The target is ferredoxin from Richelia.

Target sequence: MSNINFINEKKEVVAATGANLRQKAIENGVGIYKIFGKMMNCSGCGQCGTCAVEILDGIENLSSPTEAENRLLRKKPANFRLACQTLVNGSVDVVTKP

Starting antibody Fv, with VH and VL each numbered sequentially: VH: QVQLLESGAELARPGASVKLSCKASGYSFTFYDMQWVRQRPGQGLEWIGAIDPEDGDTRYSQKFKGKATLTADTSSSTASMQLSSLASEDSAVYYCARGITLLKYWGQGTSVTVSS VL: DIQMTQSPSSLSASLGGKVTITCKANQDIDKRIAWYQHKPGKGPRLLIYYADYLNSGISSRFSGSGSGRDYSFSISNLEPEDAATYYCLQFEDEPPTFGGGTKLEIK

Here is the predicted structure of the unmutated complex.
Amino acid sequence: MSNINFINEKKEVVAATGANLRQKAIENGVGIYKIFGKMMNCSGCGQCGTCAVEILDGIENLSSPTEAENRLLRKKPANFRLACQTLVNGSVDVVTKP
Amino acid sequence: QVQLLESGAELARPGASVKLSCKASGYSFTFYDMQWVRQRPGQGLEWIGAIDPEDGDTRYSQKFKGKATLTADTSSSTASMQLSSLASEDSAVYYCARGITLLKYWGQGTSVTVSS
Amino acid sequence: DIQMTQSPSSLSASLGGKVTITCKANQDIDKRIAWYQHKPGKGPRLLIYYADYLNSGISSRFSGSGSGRDYSFSISNLEPEDAATYYCLQFEDEPPTFGGGTKLEIK
């Protein structure tokens, strides 16, 4: 089991290994989209970058960045991920809406 | 458990060089930068620089360019800092700390004393 | 570079009391601030990060707050072990920069 710490929301979510970060946020009432992204997101298909999150600790516990992430996040710091493209395999500290 | 174990105290003469080490355990060494911070006697904390162990990329505070050289050895999970052309003002405690941005885990510090 | 102005530089307080330390940045750091406890012979210990998030294993007697450029850190119900030097650190932009520190003595 893995602990996803949503830092802004001060919420700790317990997830099974391999859980999708976007899905776990939604299931637990954690908003990951800014207002524009709520209306214009790609529903987790990796095409839009509106589910970006900042990882403060635990980045080694995440799945490897996808090609979509490498493209959409190329100008962001190395600790940014797309929640829809990210599987959680251990504990992680996540800042939503960075 | 994340641990950063720093090398022992150093006593050096002016003009010499020393190499400080920081051995990491309890995490995947190449996934985080190793950062270096010093504290001179009676002073606050100063950032020196950082290294990405994955590709060896380094960044330095302007003050420490030419003074500090950062390296990392992934086979031993060890980051090192060489301080060159030592002077009395280089006497300090030197810390390693793990983090890409947030410095969550720190070593215990290595004391360097430069005296004639 | 982002400058962090920490105050006070020192303070003395009684057991069971409460103290508050402040850090002001010279530009918006969007809550990218951490607070550390530092005792001689040991590495700094992370207490609070992202302005108000309590690090795992740290007592809830420690707390943080703030936004923009103005941040505060408090210790309630002071214990003898709280005697230390406390630092803020901004991690919004490189180089990361520390406040000047606050030495806390417990009477």
């Amino acid at each position: 089991m893995s602990n996803i710490n949503f830092i802004n929301e001060k919420k700790e979510v317990v997830a099974a290994t391999g859980a999708n970060l976007r899905q776990k946020a939604i299931e637990n009432g954690v908003g990951i989209y800014k207002i524009f992204g709520k209306m214009m997101n790609c529903s987790g298909c990796g095409q839009c970058g509106t589910c970006a999150v900042e990882i403060l600790d635990g980045i080694e516990n995440l799945s490897s960045p996808t090609e979509a992430e490498n493209r959409l996040l190329r100008k962001k710091p190395a600790n940014f991920r797309l929640a829809c493209q990210t599987l959680v395999n251990g504990s992680v500290d996540v800042v939503t809406k960075p | 458990q994340v641990q950063l174990l720093e090398s022992g105290a150093e006593l050096a003469r002016p003009g010499a060089s020393v190499k400080l080490s920081c051995k990491a355990s309890g995490y995947s060494f190449t996934f985080y930068d190793m950062q270096w911070v010093r504290q001179r006697p009676g002073q606050g904390l100063e950032w020196i620089g950082a290294i990405d162990p994955e590709d060896g990329d380094t960044r330095y505070s302007q003050k420490f360019k030419g003074k500090a050289t950062l390296t990392a050895d992934t086979s031993s999970s060890t980051a090192s800092m060489q301080l060159s052309s030592l002077a009395s003002e280089d006497s300090a405690v030197y810390y390693c700390a793990r983090g890409i941005t947030l410095l969550k885990y720190w070593g215990q510090g290595t004391s360097v004393t430069v005296s004639s | 570079d982002i400058q962090m102005t920490q105050s006070p530089s020192s303070l003395s307080a009684s057991l069971g009391g409460k103290v508050t330390i402040t850090c002001k940045a010279n530009q918006d750091i969007d809550k990218r601030i951490a607070w550390y406890q530092h005792k001689p012979g040991k590495g700094p210990r992370l207490l609070i990060y992202y302005a108000d998030y309590l690090n795992s294993g740290i007592s809830s007697r420690f707390s943080g707050s703030g936004s923009g450029r103005d941040y505060s850190f408090s210790i309630s119900n002071l214990e003898p072990e709280d005697a230390a030097t406390y630092y803020c650190l901004q991690f919004e932009d490189e180089p990361p920069t520390f406040g000047g520190g606050t030495k806390l003595e417990i009477k």

All structures and binding changes here are computed by a model, not measured.

Would VH Y32S with VH Y105K tighten or loosen the grip on the target?

Prediction: Loosen it greatly. In the starting design, our first parent, VH Y32 in CDR-H1 hydrogen-bonds to target D57, E60 and the backbone of G58 and I59, while VH Y105 only grazes target D57. The mutant cannot be placed confidently, plausibly because serine is too short to maintain that network.

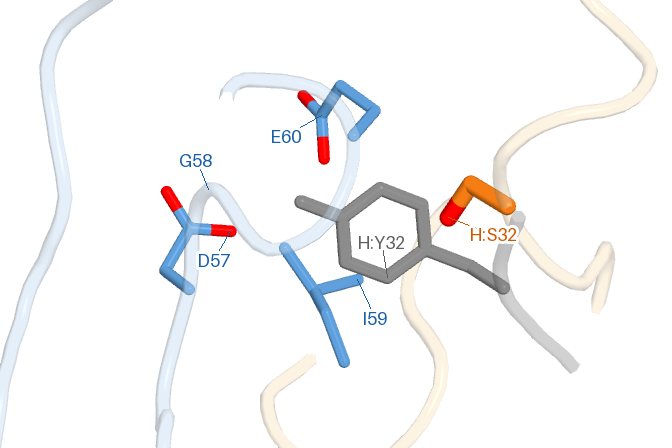
VH Y32S beside target D57 through E60, with the old side chain gray, the new one orange and target residues blue. Throughout, dashed lines are the polar contacts of just the one model drawn; only those that persist from model to model count as bonds in the text.

Suppose VH D55N and VL F91W are introduced. What happens to binding?

Prediction: Probably little change at all. VH position 55 makes no lasting contact either way. In CDR-L3, tryptophan rests against target L56, which phenylalanine only brushes, and VH I100 gains contact with target A78. The extra packing brings no evident benefit, so the parent stays.

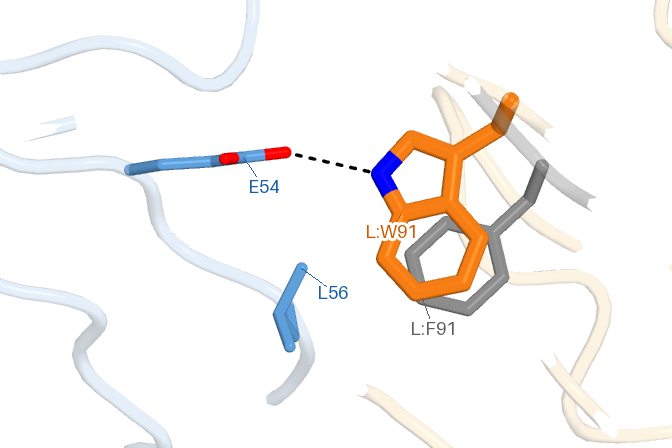
VL F91W near target E54 and L56.

Might the mutant with VH L102F and VL Y50I be expected to bind more poorly?

Prediction: Yes, much poorer binding is expected. VL Y50 in CDR-L2 lies against target I7, N8, L56 and V95 and hydrogen-bonds to N8, whereas VH L102 hardly reaches target L56. No reliable complex emerges. Isoleucine may cover this largely hydrophobic patch less well than a ring, though either change could be responsible.

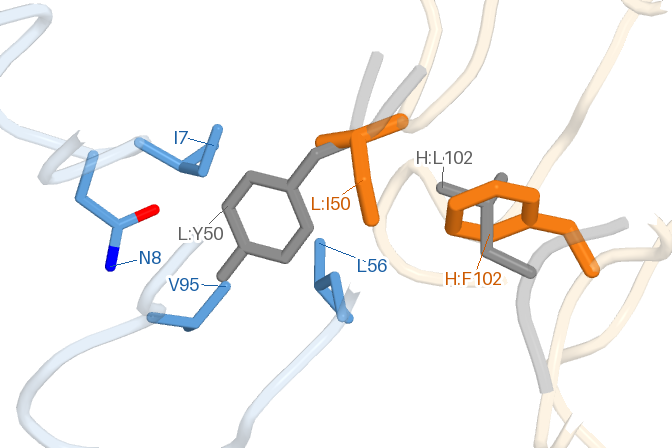
VL Y50I and VH L102F with target I7, N8, L56 and V95.

Would VH E54K with VL R32H tighten or loosen the grip?

Prediction: Tighten it. In CDR-L1, the arginine's salt bridge to target E54 becomes a histidine hydrogen bond, and VL Y50 loses its bond to target N8. These contacts do not explain the gain. VH position 54 has no steady contact before or after, though lysine might suit the acidic site at a distance. This mutant becomes the parent.

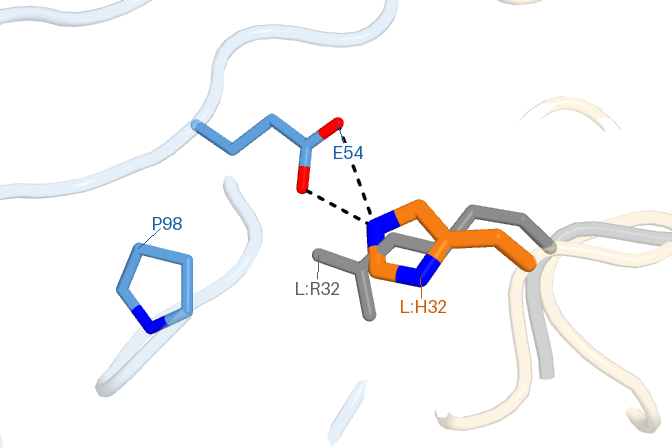
VL R32H with target E54 and P98.

Suppose VH Y32L and VL D52Q enter this parent. What happens to binding?

Prediction: It probably weakens sharply. Leucine lacks the tyrosine's hydrogen-bonding hydroxyl, and glutamine lacks the charge that lets VL D52 form a salt bridge with target K10. Either loss could matter, but the mutant's placement is too uncertain to tell.

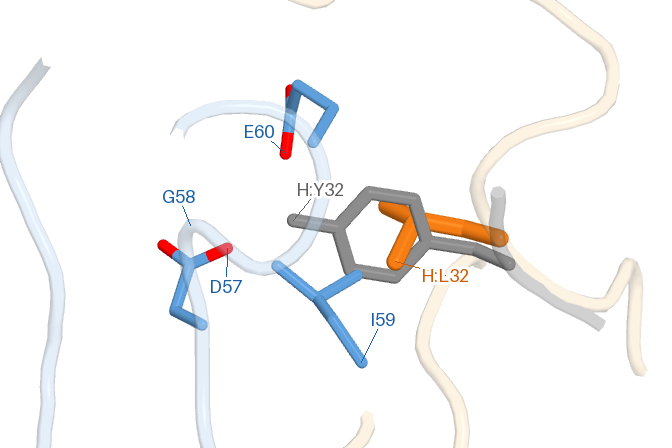
VH Y32L laid onto the parent's pose beside target D57 through E60.

Might VH Y32F with VH L102I be expected to bind more poorly?

Prediction: Yes, far more poorly. Phenylalanine preserves the ring that lies against target I59 and E60 but removes its hydroxyl, and VH L102 only skims target L56 in the parent. No dependable pose results. A ring alone seems insufficient on this polar loop, although the second change may contribute.

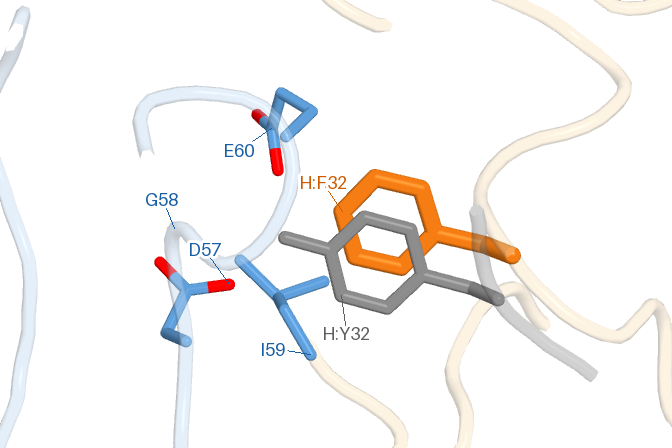
VH Y32F beside target D57 through E60.

Would VH T101V with VL Y50S strengthen or weaken the hold?

Prediction: Weaken it considerably. In CDR-H3, valine resembles threonine without the hydroxyl, so a hydrogen bond to target N79 becomes simple packing. VL Y50 covers target I7 and V95, which serine scarcely reaches. Both losses may count.

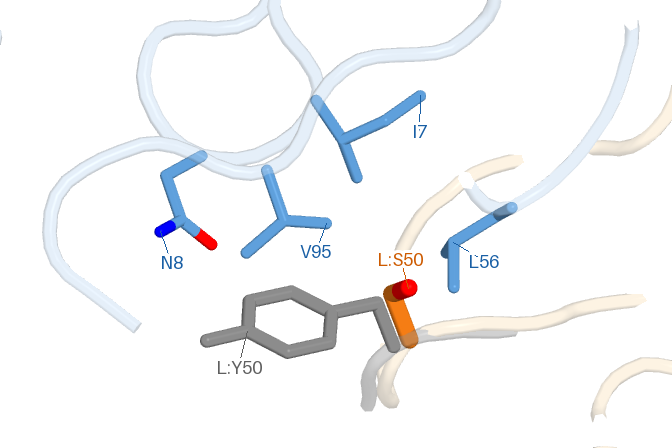
VL Y50S facing target I7, N8, L56 and V95.

Suppose CDR-H1 receives VH S28M and VH F31R. How does binding respond?

Prediction: It likely falls steeply. Methionine still touches target E60, and arginine keeps the phenylalanine's contacts with target I59 and E60 while adding a hydrogen bond to the I59 backbone. The contacts leave the drop unexplained, though immobilizing two long, flexible side chains may be costly.

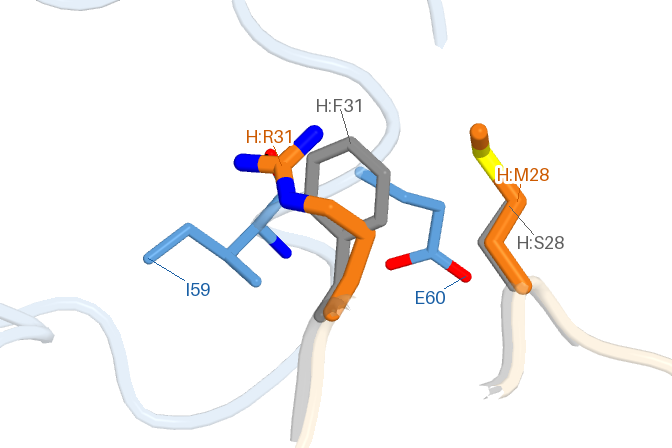
VH F31R and VH S28M beside target I59 and E60.

Might the mutant with VH S28T and VH I100N bind less well?

Prediction: Yes, much less well. Threonine loses the serine's contact with target E60. In CDR-H3, isoleucine leans on target N79, whereas asparagine merely grazes target I59. VL Y53 also parts from target K10, so thinner packing at several points is a plausible cause.

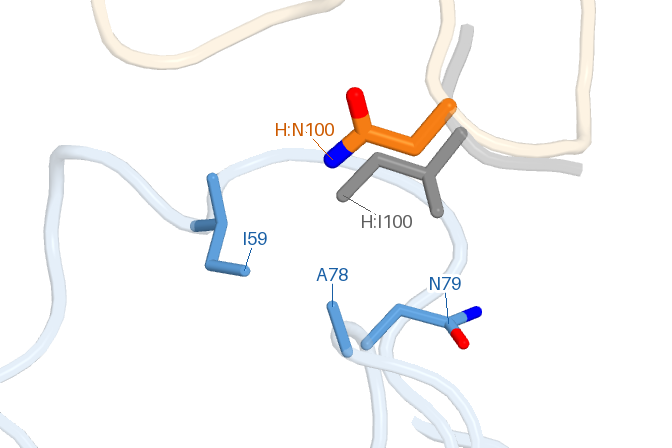
VH I100N among target I59, A78 and N79.

Would VH R98H with VH T101D tighten or loosen the grip?

Prediction: Loosen it severely. In the parent, VH R98 forms a salt bridge with target D57, and VH T101 hydrogen-bonds to target N79. The mutant finds no convincing arrangement. Removing a positive charge from CDR-H3 while adding a negative one probably suits this acidic surface badly.

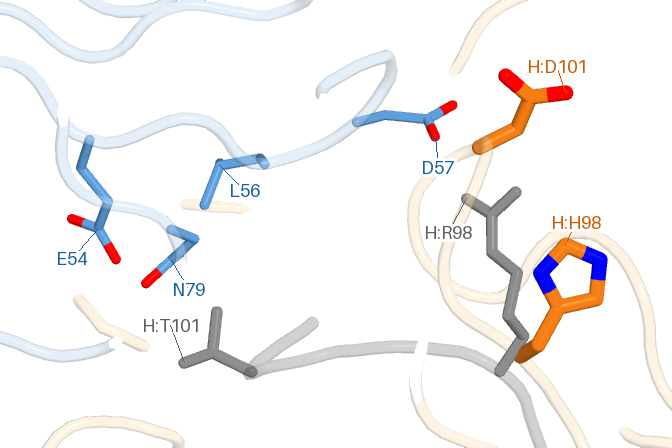
VH R98H and VH T101D laid onto the parent's pose near target E54, L56, D57 and N79.

Suppose VH S28T is paired with VL Y53L. What happens to binding?

Prediction: It probably weakens a great deal. In CDR-L2, tyrosine spans target I7 and K10, but leucine reaches only I7. Threonine again loses target E60. Nearby, VH F31 leaves target I59, and VH Y32 loses its bonds to target D57 and the G58 backbone, suggesting a disturbed CDR-H1.

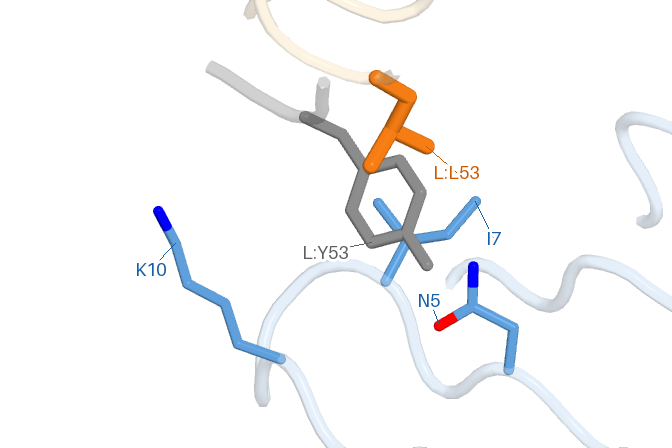
VL Y53L near target N5, I7 and K10.

Might VH Y32R with VL K31Q be expected to bind more poorly?

Prediction: Yes, by a wide margin. VL K31 only brushes target N8, so suspicion falls on losing the tyrosine's network. Arginine could in principle pair with target D57 or E60, yet no trustworthy pose appears. Positive charge apparently cannot replace a ring bearing a hydroxyl.

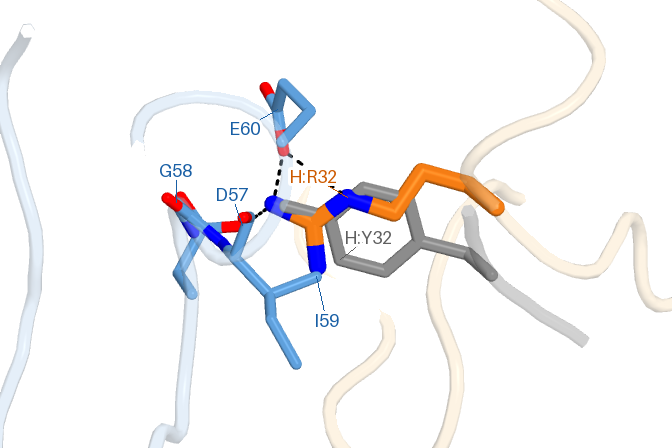
VH Y32R beside target D57 through E60.

Would VH Y27F with VL P96Y strengthen or weaken the hold?

Prediction: Strengthen it. Either ring at VH position 27 just grazes target E60, and VL position 96 makes no steady contact, so the effect looks indirect. VH S28 gains backbone and side-chain hydrogen bonds to target E60, and VL Y49 settles against target D93, although VH Y32 loses its bond to target D57. This mutant becomes the parent.

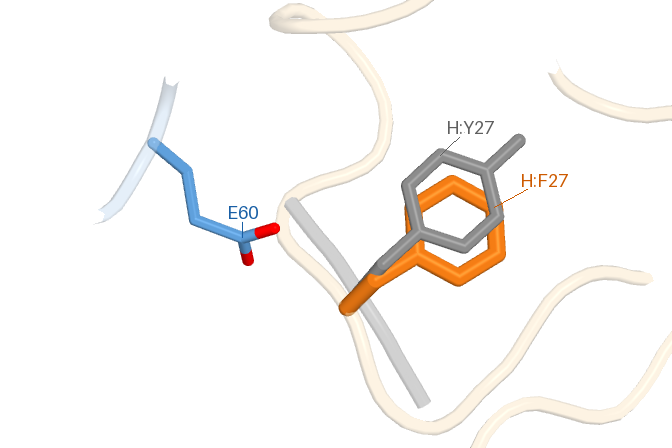
VH Y27F near target E60.

Suppose VH F31N and VH I100W are introduced. How does binding respond?

Prediction: It likely drops sharply. Tryptophan keeps the isoleucine's contacts with target I59 and N79 and adds A78, and VH Y32 regains its bond to target D57. However, asparagine retains target I59 without E60, and VH S28 loses its bonds and packing there too. The hold on target E60 may matter more than the added contacts.

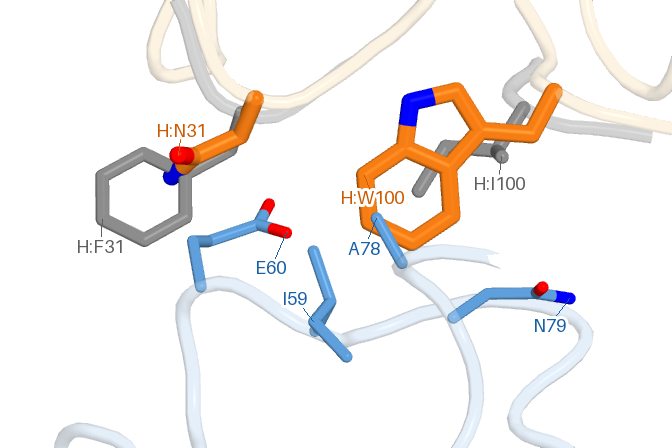
VH I100W and VH F31N with target I59, E60, A78 and N79.

Might the mutant with VH S28T and VL F91Y bind less well?

Prediction: Yes, far weaker binding is expected. VL position 91 hardly meets target L56 with either ring. Serine makes two hydrogen bonds to target E60, which threonine only skims. Its extra methyl may hinder close approach, consistent with the other S28T mutants, though none isolates that change.

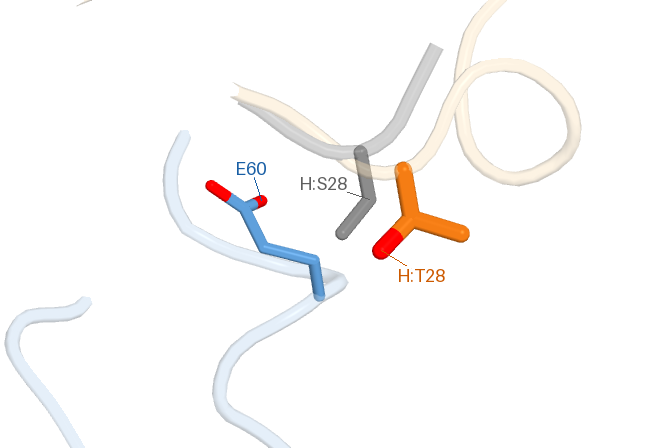
VH S28T beside target E60.

Would VH S28G with VL I33L tighten or loosen the grip?

Prediction: Tighten it. Glycine gives up the serine's side-chain contacts with target E60 but keeps the backbone hydrogen bond, and VL position 33 has no lasting contact either way. VH F31 loses target I59, and VL D52 loses its salt bridge to target K10, so contacts do not account for the gain. Glycine may let the loop sit more comfortably. Both changes are kept.

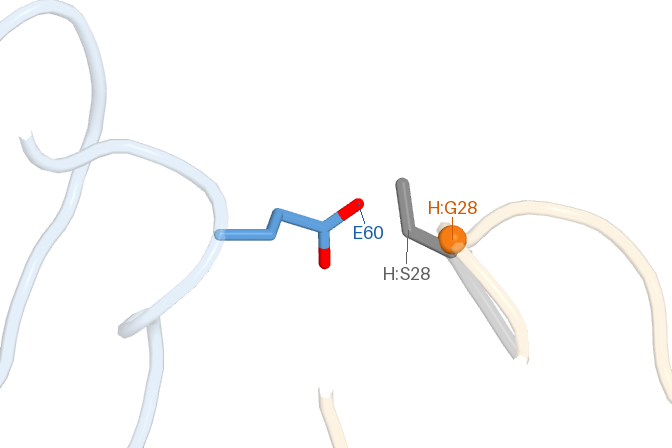
VH S28G beside target E60.

This last mutant is the best overall and is predicted to bind far better than the start. It carries VH Y27F, S28G and E54K with VL R32H, I33L and P96Y.

Final sequences: VH: QVQLLESGAELARPGASVKLSCKASGFGFTFYDMQWVRQRPGQGLEWIGAIDPKDGDTRYSQKFKGKATLTADTSSSTASMQLSSLASEDSAVYYCARGITLLKYWGQGTSVTVSS VL: DIQMTQSPSSLSASLGGKVTITCKANQDIDKHLAWYQHKPGKGPRLLIYYADYLNSGISSRFSGSGSGRDYSFSISNLEPEDAATYYCLQFEDEPYTFGGGTKLEIK

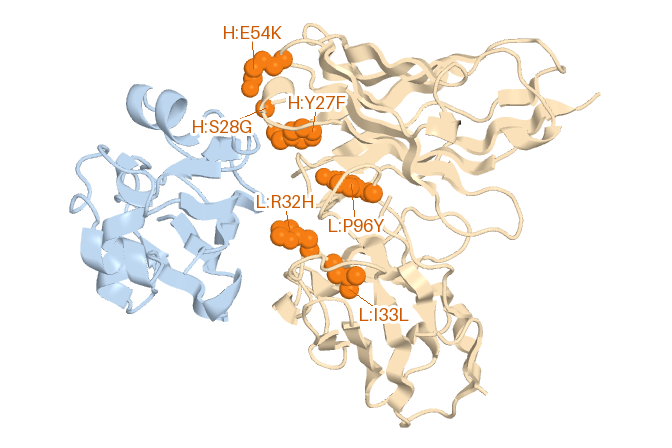
The final complex, with the target pale blue, the binder pale orange and side chains that differ from the start as orange spheres.

What, then, does this target want? Since changes come in pairs, each preference is an inference. For the target loop from G58 to E60, the predictions favor tyrosine at VH 32, phenylalanine at VH 31 and a very small residue at VH 28 whose backbone can bond to target E60. They favor keeping positive VH R98 and K104 against target D57, with K104 also reaching target D93, and keeping VH I100 against target I59 and N79.

On the target's strands, the favored design spreads VL Y49, Y50 and Y53 over the patch around target I7, L56 and V95, with VL H32 bonding to target E54 and VL D52 meeting target K10. The predictions argue against replacing VH Y32, enlarging VH 28, shrinking the CDR-L2 rings or making CDR-H3 more acidic, and they do not reward extra contacts for their own sake.